# Nanobody substitutions against DNA polymerase III subunit alpha

Target, DNA polymerase III subunit alpha: MASDLMLHEGKMVRIVADFIADKPVRTKRGDYMKFGTFLDVEGSFIDTVHFPPSLKQYPLNTAGIYLIEGKVVLDFGCPSIEVSWIGRMPLKPDPRSE

Starting nanobody (numbered sequentially, as is the target): QVQLVESGGRLVQTGGSLRLSCAASGDIDRIKRMGWFRQAPGKEREFVAAIGVLSGITYYADSVAGRFTISRDNAKNTVALQMNSLKPEDTAIYYCAALAYGDDGRPSIYWGQGTQVTVSS

Predicted starting complex, target first:
């Protein structure tokens, strides 16, 4: 949860959150980074930073709920997550799944 | 590189109000957060307020919470600090700050030159 992130500075965390918005940032090499904003299950906003390797494997282009893994950092004393891995949660389970 | 220019600092009476402004230029797309710090004579620079450029989420130091409001005009790449109910303890040089990411993925903090705020009794 966003309120707990201050307690985890420097640690890897795993959270589930709804994708709200992004802002692409072009690098000089033609790759890009993204700043992201997500909404957790308690309605708190979470700021994220996504780097080119992560975006190459897991593009952040589609609305939905994501599982986010990354390191908590404090920017101006305010928490955010530097994302190392992100994946989109399944929309529906297969009815035949065991 | 990011350049920051503050304006609006001046002498005001205790209980008065003042609005500071900061304009960002240069590699502004790389800015993640903007904010204000202040430094009183003989003291270390301290955090005052910050706002997330994408999210609009605001953060305040306890000493200014409820009296100061940070806001951002996305169209003009400016942030403002509305300071109400000013006290002599608020006397300081106020610095605009921006946290921005370089091509190497490392964040850096960029500072303006500062603007003097003086609160008289």

Every structure and binding outcome here comes from computation, and none has been measured.

## Leu99→Ile

Leu99→Ile, in the binder's CDR3, is predicted to make it bind the target better. Both side chains rest against target Asp75 and Phe76, and binder Arg33 now gains a salt bridge to Asp75. Isoleucine keeps the hydrophobic character but branches nearer the backbone, which may fit this spot more snugly. This variant becomes the running best.

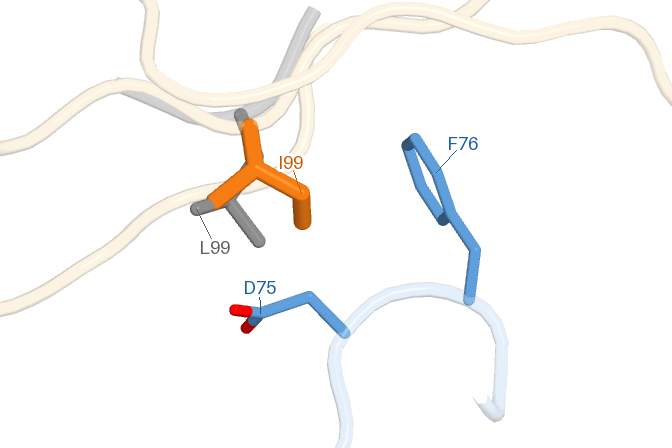
Leu99→Ile beside target Asp75 and Phe76, with the old side chain gray, the new one orange and target residues blue. Throughout, dashed lines are the polar contacts of just the one model drawn; the text counts only contacts that most of the models share.

## Ala98→Ile

When Ala98→Ile is introduced into the running best, predicted binding weakens. This CDR3 position only grazes target Phe76 with either residue, while binder Tyr59 loses its contact with target Pro79. The extra bulk finds no new partner and may nudge the surrounding structure. Ala98 stays.

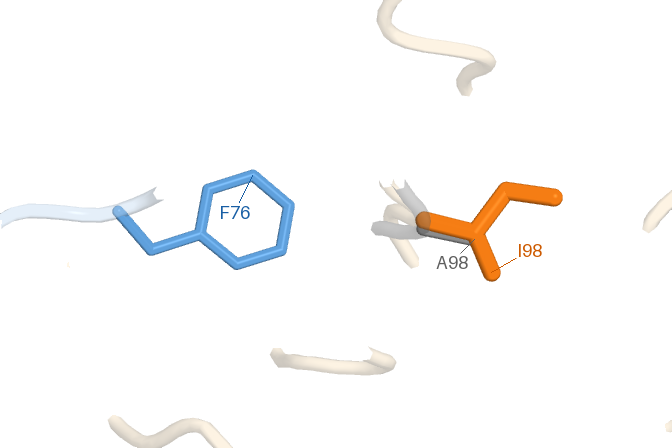
Ala98→Ile near target Phe76.

## Lys32→Leu and Gly105→Tyr

For predicted binding, Lys32→Leu together with Gly105→Tyr is beneficial. In CDR1, leucine keeps the lysine's contacts with target Phe35 and Val49 but gives up a salt bridge to Asp75 and a hydrogen bond to Ser80. In CDR3, glycine hardly reached target Met33 and Phe51, whereas tyrosine lies against both and against Pro52.

Elsewhere, binder Ile57 picks up target Ile46, and binder Arg33 loses its salt bridge to Asp75. Covering more hydrophobic surface plausibly outweighs the lost polar contacts, though this variant cannot divide the credit between the substitutions. Both are carried forward.

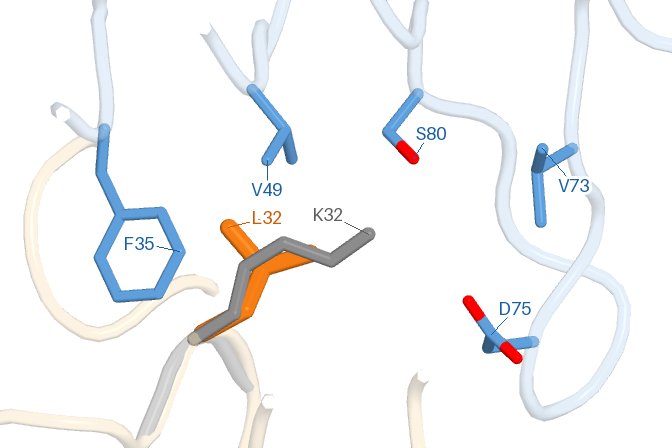
Lys32→Leu among target Phe35, Val49, Asp75 and Ser80.

## Asp103→Arg

Asp103→Arg comes out as probably looser than the running best in the prediction. The CDR3 aspartate touches target Lys28 and hydrogen-bonds to its backbone. Arginine loses both interactions and puts a positive charge near target Arg29, so repulsion from this basic loop is a likely cause. Asp103 is retained.

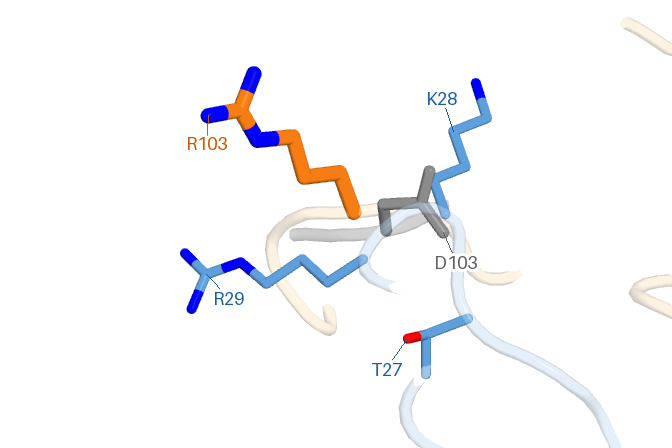
Asp103→Arg beside target Thr27, Lys28 and Arg29.

## Ile31→Trp

Ile31→Trp is predicted to make the nanobody bind much worse. Both residues make only glancing contact with target Phe35, and binder Arg30 even gains a contact with target Thr27, so the contacts don't explain the drop. Perhaps CDR1 has no room for so large a ring. The substitution is discarded.

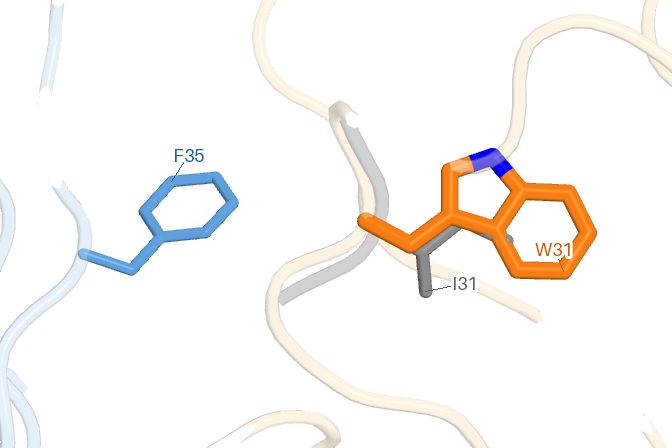
Ile31→Trp near target Phe35.

## Tyr59→Asp

With Tyr59→Asp in the running best, modelled binding is weakened. The CDR2 tyrosine covers target Cys78 and Pro79, while aspartate reaches only Cys78. Binder Arg33 also loses its hydrogen bonds to the backbone of target Asp75, Cys78 and Pro79. The ring may help hold that arrangement together, or the new negative charge may draw the arginine away. Tyr59 stays.

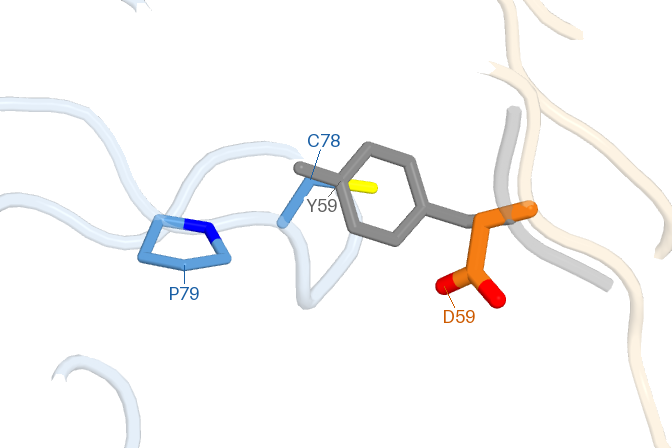
Tyr59→Asp against target Cys78 and Pro79.

## Ser55→Gln

For binding to the target, Ser55→Gln is predicted to be detrimental. The CDR2 serine touches target Thr37 and hydrogen-bonds to Asp47. Glutamine keeps Thr37 and reaches Ile20 and Ala21, but drops the hydrogen bond. Nearby, binder Leu54 trades target Lys23 for Thr37, and binder Ile57 loses target Ile46. A short hydroxyl side chain seems to suit this space better, and serine is kept.

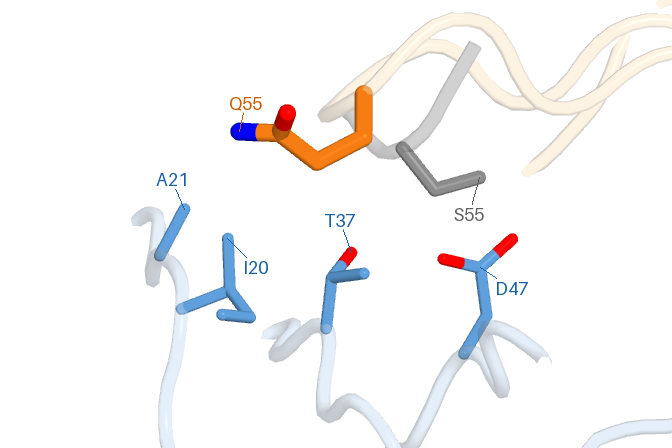
Ser55→Gln among target Ile20, Ala21, Thr37 and Asp47.

## Tyr101→Arg

The model flags Tyr101→Arg as probably looser than the running best. This CDR3 tyrosine sits against target Met33, Phe35, Val49 and Phe51 and hydrogen-bonds to Glu82. Arginine forms salt bridges with Asp75 and Glu82 but lets go of Met33 and Phe51, and binder Arg33 loses touch with target Phe76.

Charged groups pay a price for shedding water, so the new ion pairs may not make up for an aromatic ring on a hydrophobic patch. Tyr101 remains.

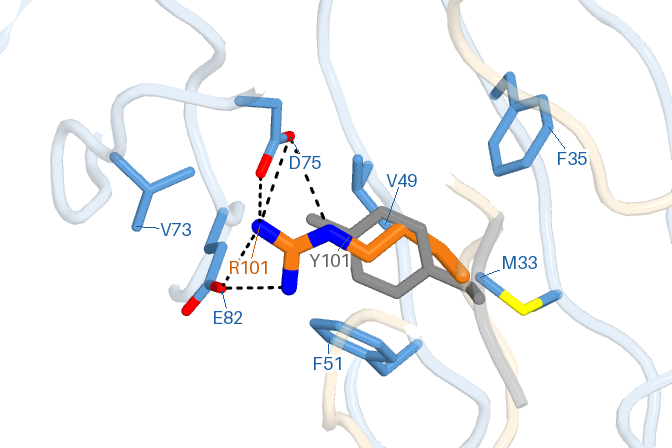
Tyr101→Arg with target Met33, Phe35, Val49, Phe51, Asp75 and Glu82.

## Leu32→Ala

Leu32→Ala makes the predicted binding far worse. Alanine still touches target Phe35 but falls short of Val49, and binder Ile109 loses its contact with target Phe76. Both lysine and leucine reach Val49 from here, which suggests that the position needs enough length to fill the gap. Leu32 is retained.

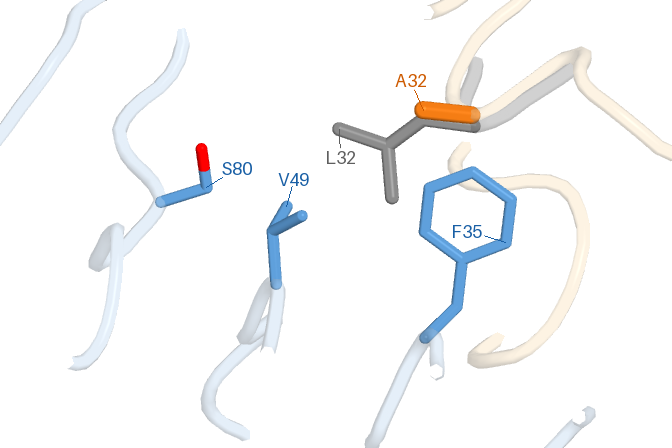
Leu32→Ala beside target Phe35, Val49 and Ser80.

## Arg33→Leu

When Arg33→Leu is introduced, predicted binding is greatly weakened. This CDR1 arginine forms a salt bridge with target Asp47, hydrogen-bonds to the backbone of Asp75, Cys78 and Pro79, and leans on Phe76 and Cys78. With leucine, the model cannot place the binder reliably, so there are no new contacts to interpret. Leucine has neither charge nor side-chain hydrogen-bond donors, which probably removes an anchor. Arg33 stays.

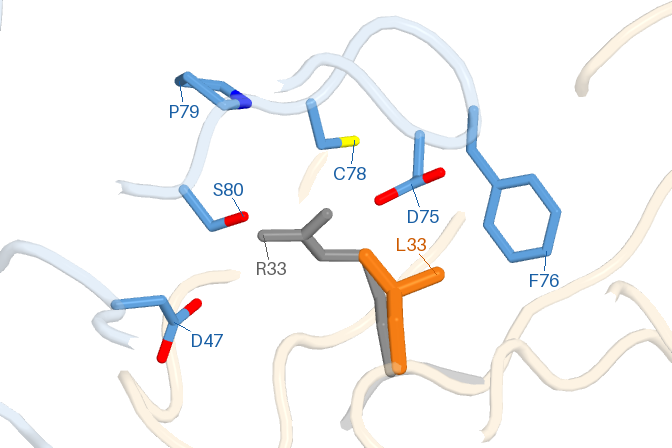
Arg33→Leu, laid onto the earlier design's pose, with target Asp47, Asp75, Phe76, Cys78 and Pro79.

## Tyr105→Lys

Tyr105→Lys is computed to be detrimental to binding. Of the tyrosine's target partners Met33, Phe51 and Pro52, lysine keeps only Phe51. A slender, charged chain presumably covers this nonpolar surface less well than a flat ring. That supports a contribution from Tyr105 in the earlier paired gain, and it is kept.

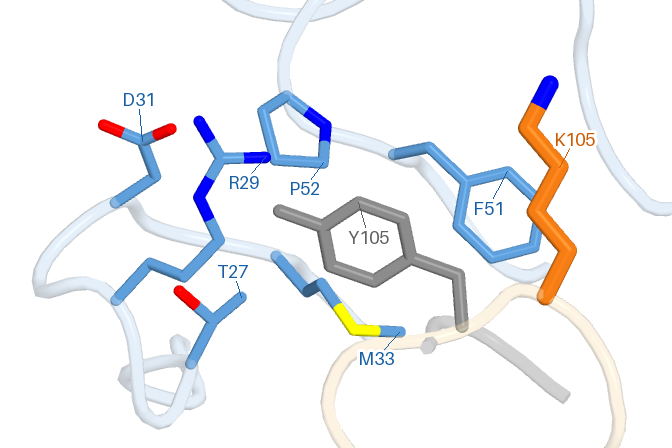
Tyr105→Lys near target Met33, Phe51 and Pro52.

## Arg33→Ser and Ile57→Leu

Arg33→Ser with Ile57→Leu is predicted to be far looser than the running best. Serine merely brushes target Phe76, and the arginine's salt bridge and backbone hydrogen bonds are gone. In CDR2, leucine holds on to target Phe45 but not Ile46. Given the Arg33→Leu result, losing the arginine is the likelier cause, although the two effects are not separated here. Neither substitution is adopted.

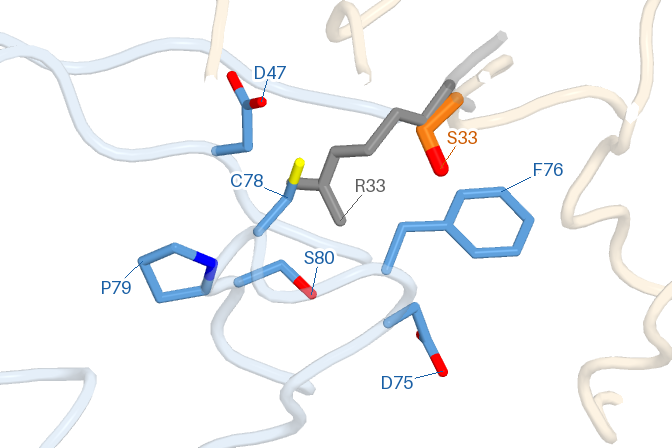
Arg33→Ser with target Asp47, Asp75, Phe76, Cys78 and Pro79.

## Leu54→Ile and Asp103→Gly

Leu54→Ile and Asp103→Gly together make the nanobody bind much worse in the model. The CDR2 leucine spans target Ala21, Asp22, Lys23, Phe35 and Gly36, whereas isoleucine meets only Lys23 and Phe35. Glycine loses the hydrogen bond to the backbone of target Lys28 and just skims that loop, and it may also make CDR3 more flexible. Either change could be responsible, and both are dropped.

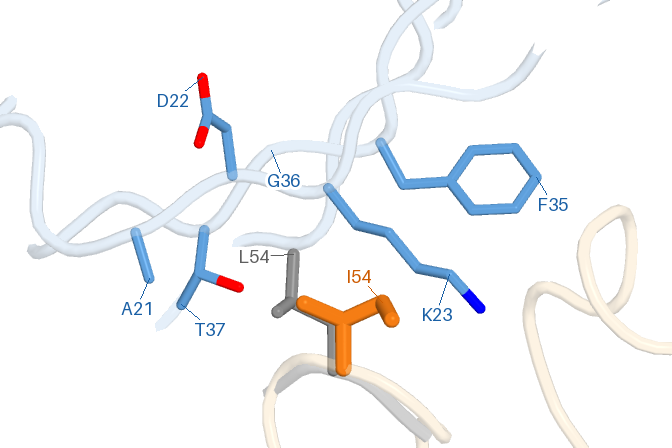
Leu54→Ile against target Ala21, Asp22, Lys23, Phe35 and Gly36.

## Arg33→Gly and Tyr105→Asp

Introducing Arg33→Gly and Tyr105→Asp sharply weakens predicted binding, and no trustworthy binding orientation emerges. Glycine removes the side chain that linked target Asp47 to the backbone around Cys78. Aspartate puts a charge in place of the ring that covered target Met33, Phe51 and Pro52. Both positions have already proved sensitive on their own, so both may contribute. The running best is unchanged.

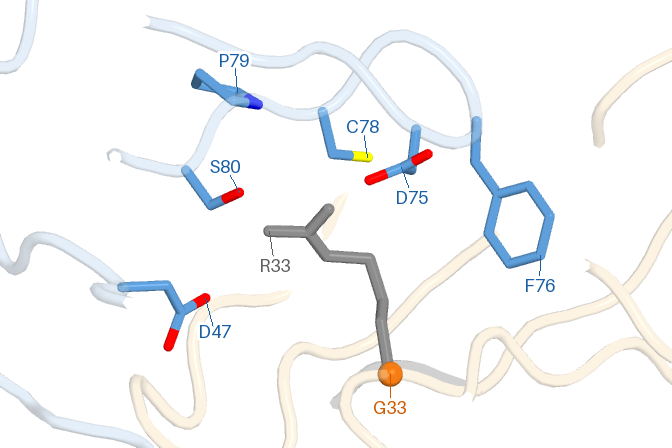
Arg33→Gly, laid onto the earlier design's pose, with target Asp47, Asp75, Phe76, Cys78 and Pro79.

## Ile57→Ala

For modelled binding, Ile57→Ala is detrimental. Isoleucine nestles against target Phe45 and Ile46, while alanine scarcely reaches Phe45. Binder Ser55 picks up Phe45 and binder Arg33 regains its salt bridge to target Asp75, but these apparently do not replace the lost hydrophobic bulk. Ile57 stays.

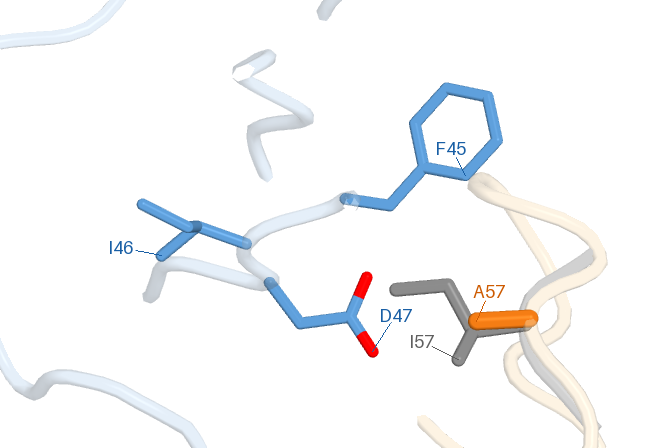
Ile57→Ala beside target Phe45, Ile46 and Asp47.

## Ile109→Thr

Ile109→Thr is flagged as probably tighter than the running best in the prediction. Both CDR3 residues contact target Phe76, so the contacts offer no clear explanation. Threonine keeps the branched shape while being smaller and more polar, which might suit a partly exposed position. This variant becomes the running best.

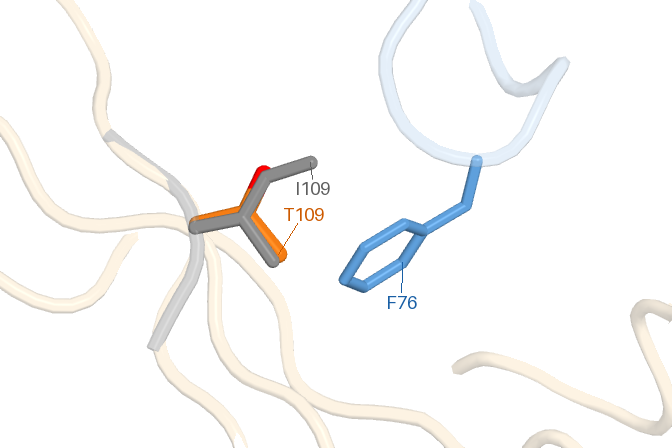
Ile109→Thr beside target Phe76.

## Leu54→Asp

Leu54→Asp is predicted to make little difference to binding. Aspartate gives up the leucine's contacts with target Ala21, Asp22, Phe35 and Gly36, but stays against Lys23 and forms a salt bridge with it. Binder Tyr105 also loses a contact with target Thr27. The ion pair seems roughly to offset the lost packing, and with no gain, Leu54 is kept.

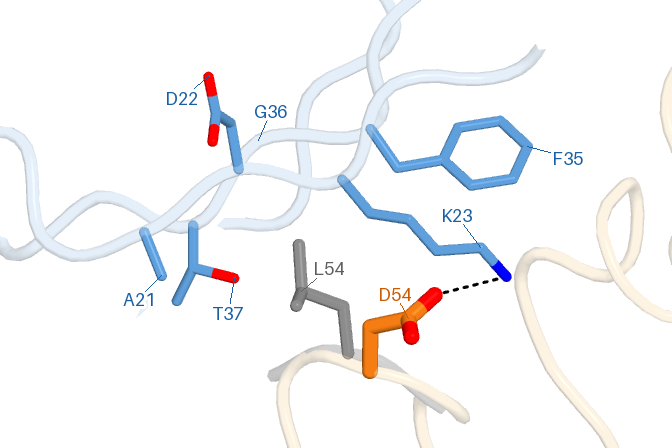
Leu54→Asp with target Ala21, Asp22, Lys23, Phe35 and Gly36.

## Gly52→Ser and Leu54→Asp

When Gly52→Ser and Leu54→Asp go in together, predicted binding is essentially unchanged. In CDR2, serine hydrogen-bonds to target Asp47, which glycine only grazed. Asp54 again trades broad packing for a salt bridge to target Lys23, while binder Asp29 loses its own contact and salt bridge with that lysine, perhaps through competition. Since Leu54→Asp alone is also neutral, the serine adds no evident benefit. Neither is carried forward.

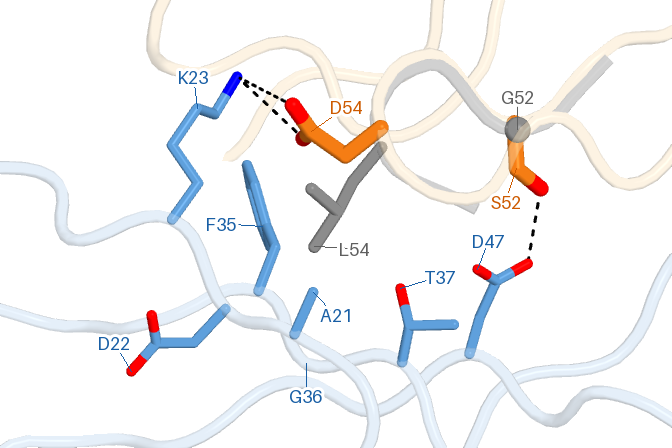
Gly52→Ser and Leu54→Asp with target Lys23, Phe35, Thr37 and Asp47.

## Ile28→Lys

For predicted binding, Ile28→Lys is neutral. The CDR1 isoleucine lies just within reach of target Lys23, and its replacement has no persistent partner on the target. Binder Asp29 and Phe47 lose their packing against target Lys23 and Cys78, respectively, at little apparent cost. This position appears peripheral, and Ile28 stays.

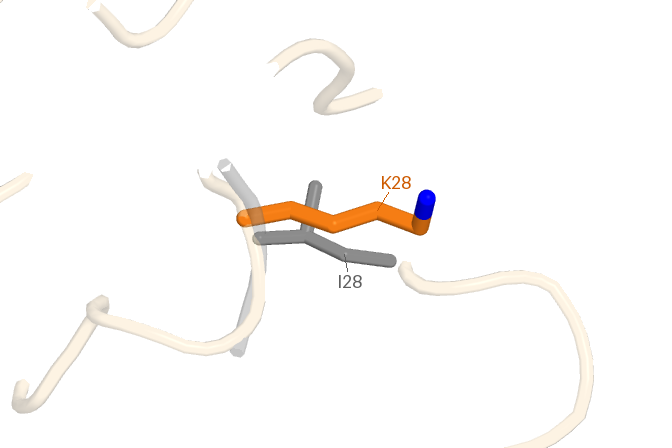
Ile28→Lys, with no target residue close enough to be drawn.

## The resulting design

The overall best design carries Lys32→Leu, Leu99→Ile, Gly105→Tyr and Ile109→Thr. It is predicted to bind far better than the starting nanobody, and its interface is modelled with confidence.

Final sequence: QVQLVESGGRLVQTGGSLRLSCAASGDIDRILRMGWFRQAPGKEREFVAAIGVLSGITYYADSVAGRFTISRDNAKNTVALQMNSLKPEDTAIYYCAAIAYGDDYRPSTYWGQGTQVTVSS

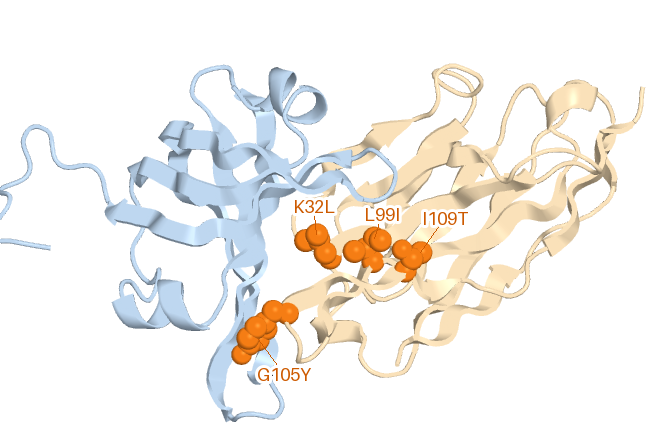
The whole final complex, with the target pale blue, the binder pale orange and the side chains that differ from the start as orange spheres.

## What this target wants from a binder

The predictions favor arginine at binder position 33, where it pairs with target Asp47 and hydrogen-bonds to the backbone of Asp75, Cys78 and Pro79. Every variant lacking it fares far worse. Nearby, they favor a small hydrogen-bonding residue at binder position 55 facing Asp47, and tyrosine at 59 over Cys78 and Pro79.

They also favor good coverage of the target's hydrophobic surfaces. Binder Leu32 fills the space by Phe35 and Val49, Tyr101 and Tyr105 put aromatic rings on Met33 and Phe51, and Ile57 covers Phe45 and Ile46. Target Phe76 is surrounded by the binder's framework Phe37 and Phe47 and its CDR3 Ala97, Ile99 and Thr109, with the branched residues at 99 and 109 preferred over the originals.

At the target's basic Lys28 and Arg29 loop, the predictions favor keeping binder Asp103 and avoiding a positive charge. There is more freedom at binder position 54, which takes leucine or aspartate, and at 28, which tolerates lysine.

The changes they disfavor are extra bulk at binder positions 31, 55 and 98, trimming 32 or 57 to alanine, and replacing the tyrosines at 59, 101 or 105 with charged residues. As Tyr101→Arg shows, new salt bridges do not guarantee better predicted binding when they cost hydrophobic contact.